# Reading a nanobody interface on the restriction enzyme HgiCI

The starting design is a 130-residue nanobody modelled against HgiCI, a type II restriction enzyme from Herpetosiphon aurantiacus. All structures and outcomes here are computed predictions, plausible but untested by experiment.

Target sequence: MNYQRSFEDLEFNAIKWWPQELSATVAEASVLPILISSQDLFISILKLSGTHPEQIFDVINAAQISANLFLKHLVVLADYGGEMIKRLGKEFQEIFPRMDSTLEYYMNYTFKGEQYTYIFKKLPIKGLDNSKLAIDGKAIIEIKPLSDLYRDMIMILLYGSTTEQFNLAGLEKCEIGTILGKNEIIYTYITQKYLYVSRITNGANTNSLGQIAQTYVCDILSKYLPNDYSVTRNGKILLSDLNSQDSTKTSFDILVEFADKKVGIEVSFQVTTNSTIERKAGQARDRQNRMHAHYYWIAYVIDGAGNFERSGAVRAICRYSDCTVAYSESEIAVLAAFIQEKFNA

Starting nanobody: QVQLVESGGALVQPGGSLRLSCAASGFTFSSYYMRWYRQAPGKEREWVAAISSSGQSRSYEDSVKGRFTISRDDARNTVYLQMNSLKPEDTAVYYCAAERMTMKLTVDSGTSEITYYDHWGQGTQVTVSS

Predicted complex (target, then binder):
Amino acid sequence: MNYQRSFEDLEFNAIKWWPQELSATVAEASVLPILISSQDLFISILKLSGTHPEQIFDVINAAQISANLFLKHLVVLADYGGEMIKRLGKEFQEIFPRMDSTLEYYMNYTFKGEQYTYIFKKLPIKGLDNSKLAIDGKAIIEIKPLSDLYRDMIMILLYGSTTEQFNLAGLEKCEIGTILGKNEIIYTYITQKYLYVSRITNGANTNSLGQIAQTYVCDILSKYLPNDYSVTRNGKILLSDLNSQDSTKTSFDILVEFADKKVGIEVSFQVTTNSTIERKAGQARDRQNRMHAHYYWIAYVIDGAGNFERSGAVRAICRYSDCTVAYSESEIAVLAAFIQEKFNA
Amino acid sequence: QVQLVESGGALVQPGGSLRLSCAASGFTFSSYYMRWYRQAPGKEREWVAAISSSGQSRSYEDSVKGRFTISRDDARNTVYLQMNSLKPEDTAVYYCAAERMTMKLTVDSGTSEITYYDHWGQGTQVTVSS
Repeated sequence: MNYQRSFEDLEFNAIKWWPQELSATVAEASVLPILISSQDLFISILKLSGTHPEQIFDVINAAQISANLFLKHLVVLADYGGEMIKRLGKEFQEIFPRMDSTLEYYMNYTFKGEQYTYIFKKLPIKGLDNSKLAIDGKAIIEIKPLSDLYRDMIMILLYGSTTEQFNLAGLEKCEIGTILGKNEIIYTYITQKYLYVSRITNGANTNSLGQIAQTYVCDILSKYLPNDYSVTRNGKILLSDLNSQDSTKTSFDILVEFADKKVGIEVSFQVTTNSTIERKAGQARDRQNRMHAHYYWIAYVIDGAGNFERSGAVRAICRYSDCTVAYSESEIAVLAAFIQEKFNA
Repeated sequence: QVQLVESGGALVQPGGSLRLSCAASGFTFSSYYMRWYRQAPGKEREWVAAISSSGQSRSYEDSVKGRFTISRDDARNTVYLQMNSLKPEDTAVYYCAAERMTMKLTVDSGTSEITYYDHWGQGTQVTVSS
């Protein structure tokens, strides 16, 4: 079996999105995979909601998307995080005017060049936060109906940038209402915003997602490898160069050991494009040479739609790798076969 | 039978007030977006005010903003137009209109079948004379 794959062979075997087995675990660490899996539905709702400013609620109900998941899409796209939601709740009565006759709060907003007044039905409330909206962590998988609170919040996130108070509480970020029904730009706008937000969110959550990815690979490898093989996350190897006295240990995402034999494994799963894969590619030749000098091997697990948009980096990794596989269980089984072949020799 | 019946049109002096009503029957009123239009002699029909099916979103043409108020009472299947500070240029036949869009999403492709419903009343005359 040739374990040095071409870019084309690797991409052909790639799953490109999060494995189904990880969806619940990833939901605890990041909402990004559930947002990506529901993205086409979200885009369809926006495309169909361009006739009337509240039509979107009829479309949400027809699509049977949970209200908290829909709100989370808006929160992520607007970069309207939990601190802004708390600030909106604390400052609500200072931001939005109140009608003299009914004492209800309202928002003047614009939809397709026409000005509207929206009358809030549930807001303000005490202690508005992400928890009450069920938009963080594992709460995002709870199915919440389209309540008055969710309707009020969605109206703010859609149209807040069109209000006179747009410069308060981050409302200038609440602009999705301006693209409703604009089919030509919606897909590009949403996917570009997800790529941008993903880079910011990955910076805040990269260690958690990286550990989940490593744990998944480790679990699959342990299933296919003999029990007396050691499979370690964040393993370190002492690799001295020719200058003796180099005591610096070299780190790998996963280290597989048996007796004096070792395979270092690098893992990269990126659904959005970023520069992490280019750093690994730039190091690939040197790391392979250093491992081979000690009669060790190096392998890579590379997947995710974002990584494959960086074809030059992935080609370089394939060139300087002893074994390169994608992220599916069948692909990781190929990596296990490579390790056993090298350890049994 | 679908019906929209406007009432409340009258002769009034400048600065006066009127309340127009539009009673609906033969359809599910609470699902409809309601609008008022007006048409002066020799002019095209123009939009005046709108209210969403929930009643929570309202909009007005610039020349009536601050003077006119649209509201709805779903228990009585009626939309209202409160007109204050009336001017001679408000003289027109006032029409009530109901709009609804329905859709059916196809699971496989996200494609939709869209149906528009559009109902009009016969109008009520408002005259503001100096």

Numbering runs sequentially along each chain, without an antibody scheme.

The nanobody's CDR2 lies along a target strand, where Q56 and R58 pair backbone to backbone with target I119 and T117. Its serines S52, S54 and S57 all hydrogen-bond to target E54, and framework K65 reaches target Q115. In CDR1, Y33 rests against target H52. CDR3 covers a helical surface, with M101 on target Q55, and M103, L105 and S112 over the hydrophobic patch of target L48, V59 and A63.

## 1. S59Y and M101F

With S59Y and M101F together, predicted affinity decreases from the start. Binder S59 originally touches target Y116 and hydrogen-bonds to the Q115 backbone, while binder M101 leans on Q55. The mutant cannot be placed reliably, so neither new ring can be singled out as the cause. Both edits are dropped.

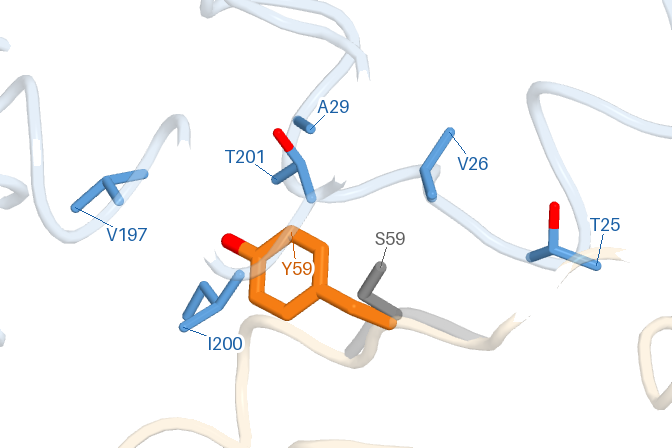
S59Y near target V26, V197 and I200, with the old binder overlaid on the new pose (old side chain gray, new orange, target residues blue). These views use one predicted model apiece and draw its polar contacts as dashes; the text follows the consensus of the predictions, so the two can differ.

## 2. S59A and M101W

Pairing S59A with M101W increases predicted affinity. Binder A59 gives up the serine's hydrogen bond but still touches target Y116, and W101 lies against target T51 and H52 instead of Q55. A broad indole plausibly suits that loop and its histidine ring, although the two edits' contributions cannot be separated. Both are carried forward.

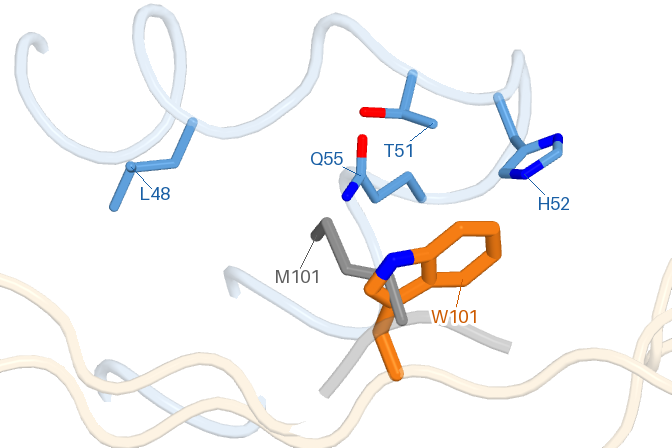
M101W with target L48, T51, H52 and Q55.

## 3. A59I and W101M

Against the new best design so far, A59I with W101M decreases predicted affinity sharply. A branched side chain replaces the methyl on target Y116, and the indole on T51 and H52 disappears. Crowding or lost surface could be responsible, but the modelled complex is too uncertain to say.

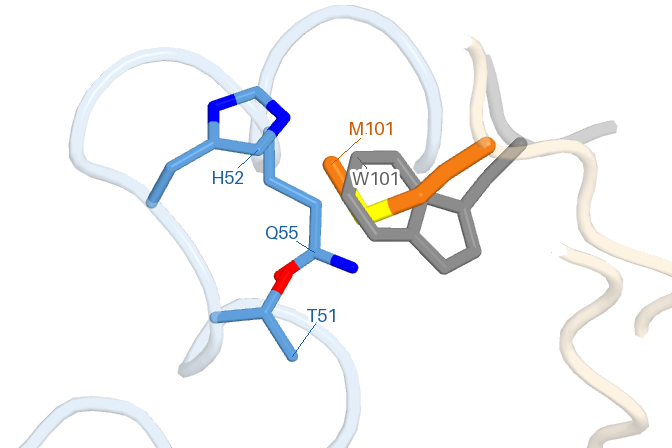
W101M beside target T51, H52 and Q55.

## 4. W101M and K104N

A large decrease in predicted affinity follows W101M with K104N, and no dependable binding geometry remains. Binder K104 has no consistent target partner beforehand, so suspicion falls on losing the tryptophan's contacts. An effect of asparagine on the shape of CDR3 is also possible.

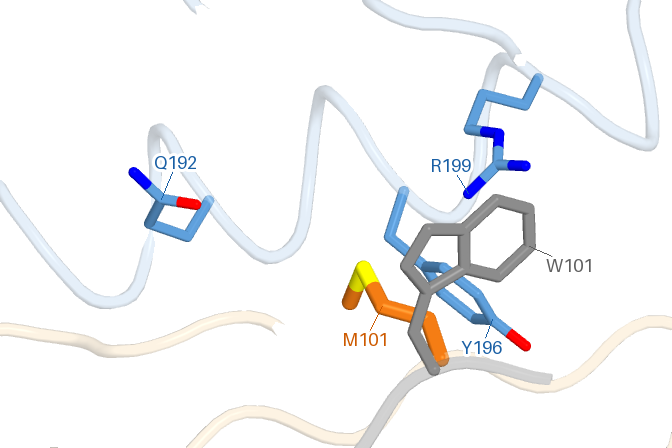
W101M near target Q192, Y196 and R199, with the old binder superimposed on the new pose.

## 5. W101M and S112E

Combining W101M with S112E also decreases predicted affinity steeply. Besides removing the indole, this puts a charge where binder S112 touches target L48, probably a poor setting for a carboxylate. The mutant's placement is too doubtful to confirm either explanation.

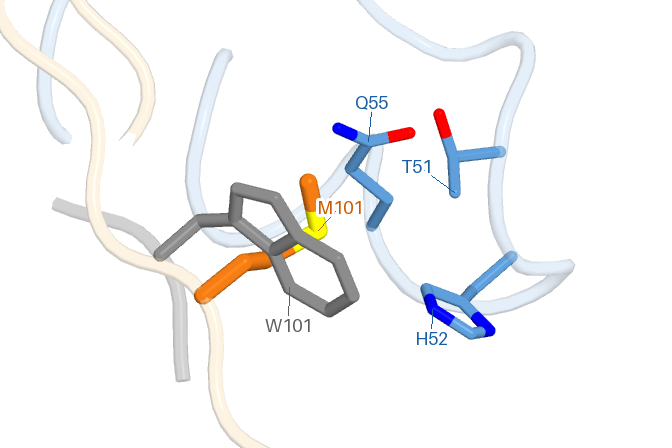
W101M and target residues T51, H52 and Q55.

## 6. S54G

S54G alone produces a large decrease in predicted affinity. Glycine removes one of the hydroxyls bonded to target E54 and makes the CDR2 backbone more flexible. Either change could explain why the nanobody no longer settles convincingly on the target.

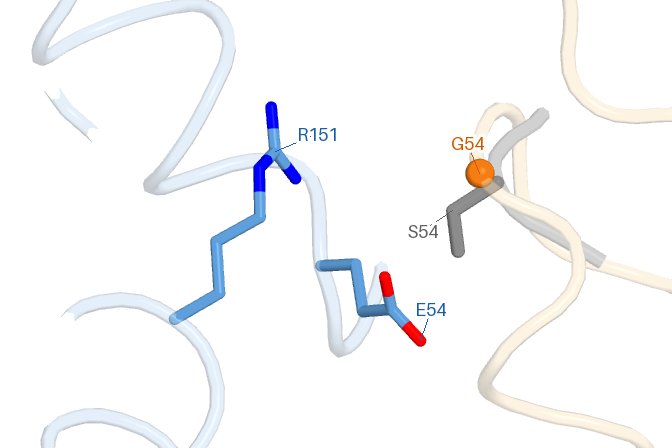
S54G with target E54 and R151.

## 7. W101M and L105P

For W101M with L105P, predicted affinity decreases greatly, and the new contacts cannot be trusted. Proline takes away a leucine resting on target L48 and A63, and it restricts the backbone. All four mutants that restore M101 fare badly, which suggests that tryptophan matters, though each carries a second edit. The best design so far is still mutant 2.

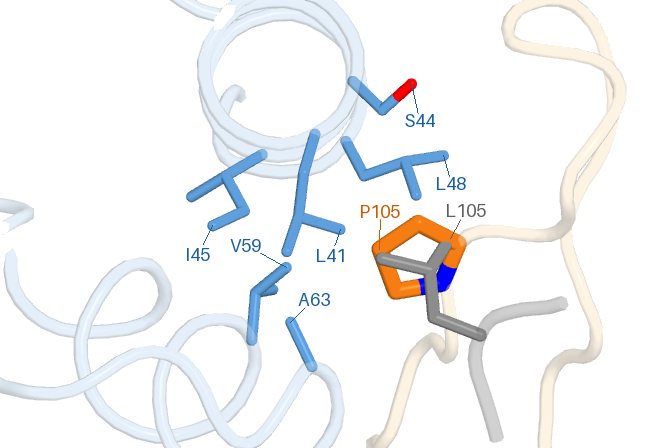
L105P among target L41, S44, L48, V59 and A63.

## 8. Y33W

Predicted affinity increases with Y33W. The tyrosine touches target H52 and, in this background, hydrogen-bonds to the Q55 backbone. Tryptophan loses that bond but spreads across target H52, P53 and Y116. The larger ring seems to pay off by bridging the target's loop and strand, and the edit is kept.

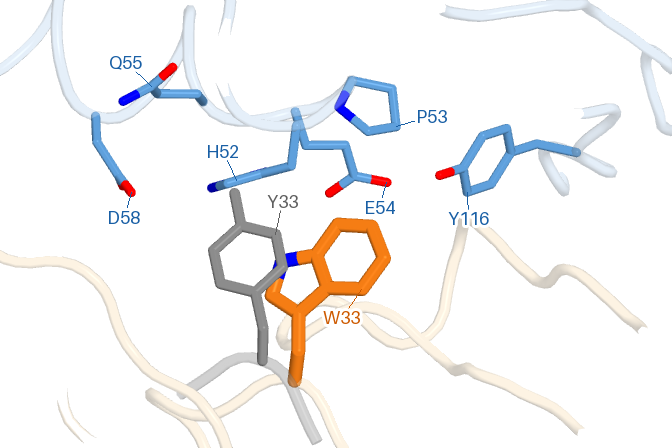
Y33W with target H52, P53, Q55 and Y116.

## 9. Q56N

The Q56N mutant shows a large decrease in predicted affinity. Asparagine keeps the bonds to the target I119 backbone and the contacts with Y118 and K121 but, one methylene shorter, loses the hydrogen bond to Y118.

Elsewhere, binder W33 leaves target Y116 and binder V107 leaves L41, while binder W101, L105 and T106 gain interactions with target H52, V59 and S44, respectively. Glutamine's reach is the simplest explanation, although these wider shifts may contribute. Q56 stays.

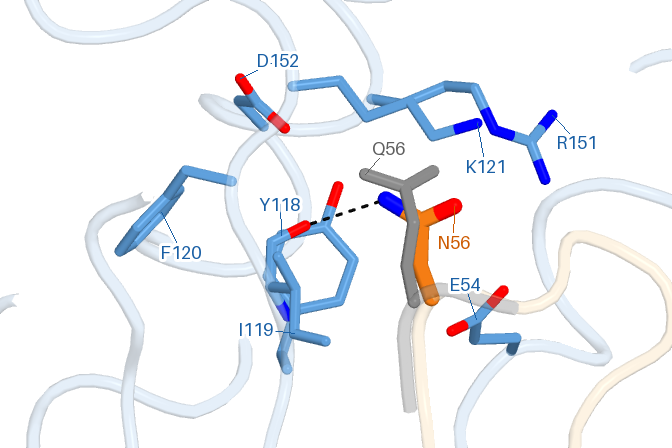
Q56N alongside target Y118, I119 and K121.

## 10. S52K

S52K decreases predicted affinity severely. Lysine might seem a natural partner for target E54, but serine already hydrogen-bonds to it at close range. A long side chain probably cannot fit that arrangement, though the mutant yields no trustworthy structure to check.

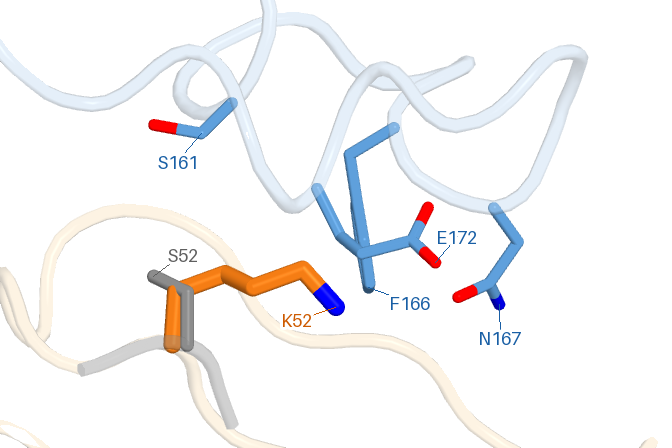
S52K near target S161, F166, N167 and E172, with the old binder laid over the new pose.

## 11. M103F

With M103F, predicted affinity increases. Methionine at this stage touches target Q55 and V59, whereas phenylalanine meets L48, D58, V59 and A62. Binder L105 also gains contact with target S44. The rigid ring appears to cover this largely nonpolar helical patch more fully, and it joins W33, A59 and W101 in the best design so far.

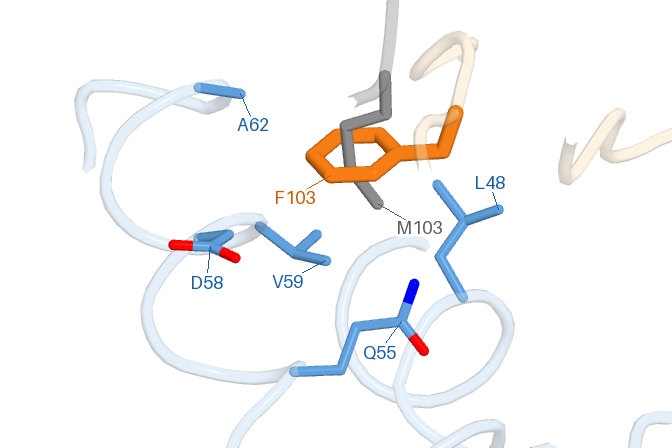
M103F with target L48, Q55, D58, V59 and A62.

## 12. T106A and V107Q

T106A and V107Q leave predicted affinity about unchanged. Binder position 106 loses its backbone hydrogen bond to target S44. At 107, valine's contacts with target D40 and L41 and its backbone bond to S44 give way to glutamine's hydrogen bonds with S44 and the D40 backbone. Binder S112 also slips off target L48. Gains and losses apparently balance, and neither edit is retained.

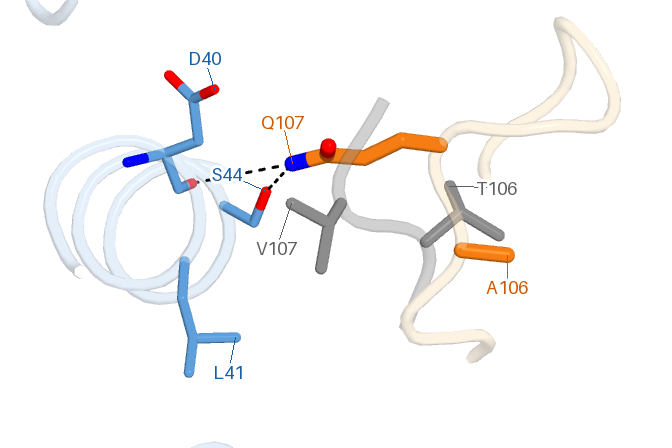
V107Q and T106A beside target D40, L41 and S44.

## 13. S52K and Q56N

When S52K and Q56N are combined, predicted affinity decreases sharply and the binding mode becomes uncertain. Each edit is costly alone, and F103 does not rescue the pair. Disrupted hydrogen bonding to target E54 and Y118 is the likely reason.

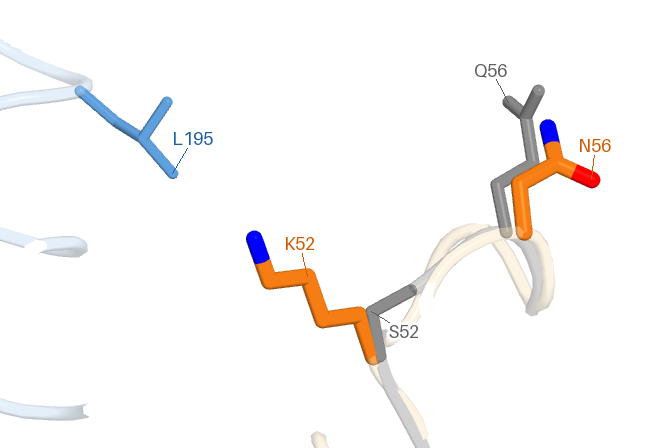
Q56N and S52K with target L195, the old binder overlaid on the new pose.

## 14. V107S and I114H

Predicted affinity holds roughly steady with V107S and I114H. Binder S107 keeps none of valine's contacts, while H114 stays against target L48 and adds hydrogen bonds to its backbone, T51 and Q55. Binder D108 gains a salt bridge with target K47. Meanwhile, binder F103 and L105 both leave target L48, and L105 exchanges S44 for A62. The new polar interactions seem only to offset the lost packing, so these edits are not kept.

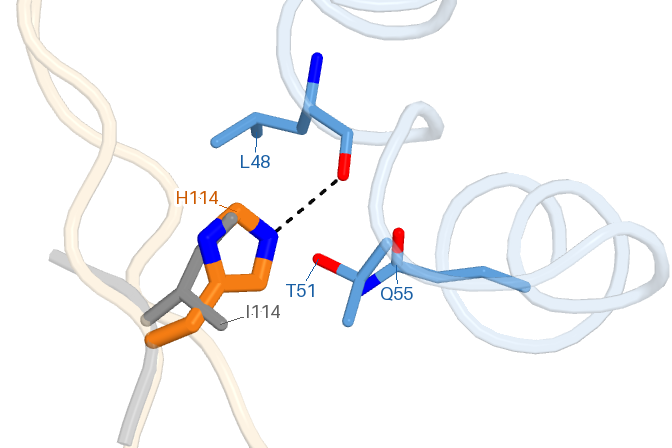
I114H with target L48, T51 and Q55.

## The resulting design and what the target favors

The overall best is mutant 11, carrying Y33W, S59A, M101W and M103F. Its predicted affinity is far higher than the start's, and its interface is modelled with confidence.

Final nanobody: QVQLVESGGALVQPGGSLRLSCAASGFTFSSYWMRWYRQAPGKEREWVAAISSSGQSRAYEDSVKGRFTISRDDARNTVYLQMNSLKPEDTAVYYCAAERWTFKLTVDSGTSEITYYDHWGQGTQVTVSS

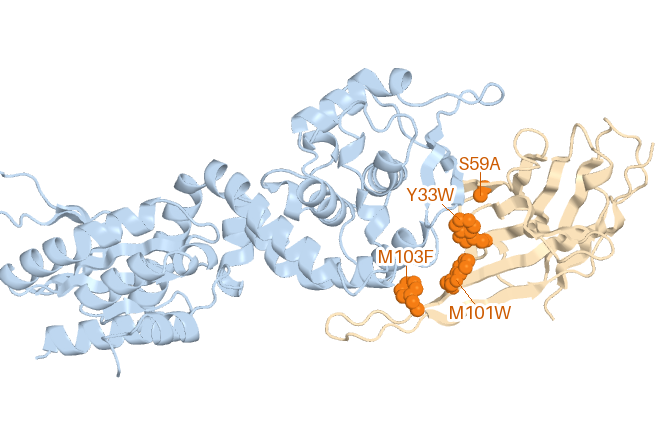
The whole final complex, with the target pale blue, the binder pale orange and the side chains that differ from the start as orange spheres.

In CDR2, the predictions favor a precise polar fit: serines at 52, 54 and 57 around target E54, glutamine at 56 reaching Y118, and backbone pairing with T117 and I119. Lysine at 52, glycine at 54 and asparagine at 56 are the clearest things to avoid. A small residue at 59 looks preferable, though that evidence comes only from paired edits.

In CDR1 and CDR3, they favor broad aromatic side chains: tryptophans at 33 and probably 101 around target H52, and phenylalanine at 103 on the helical patch. Leucine at 105 and serine at 112 are safer than proline and glutamate, which appear only alongside the loss of W101. Binder positions 106, 107 and 114 tolerate the paired changes tried, but trading their packing for polar contacts brings no clear predicted gain.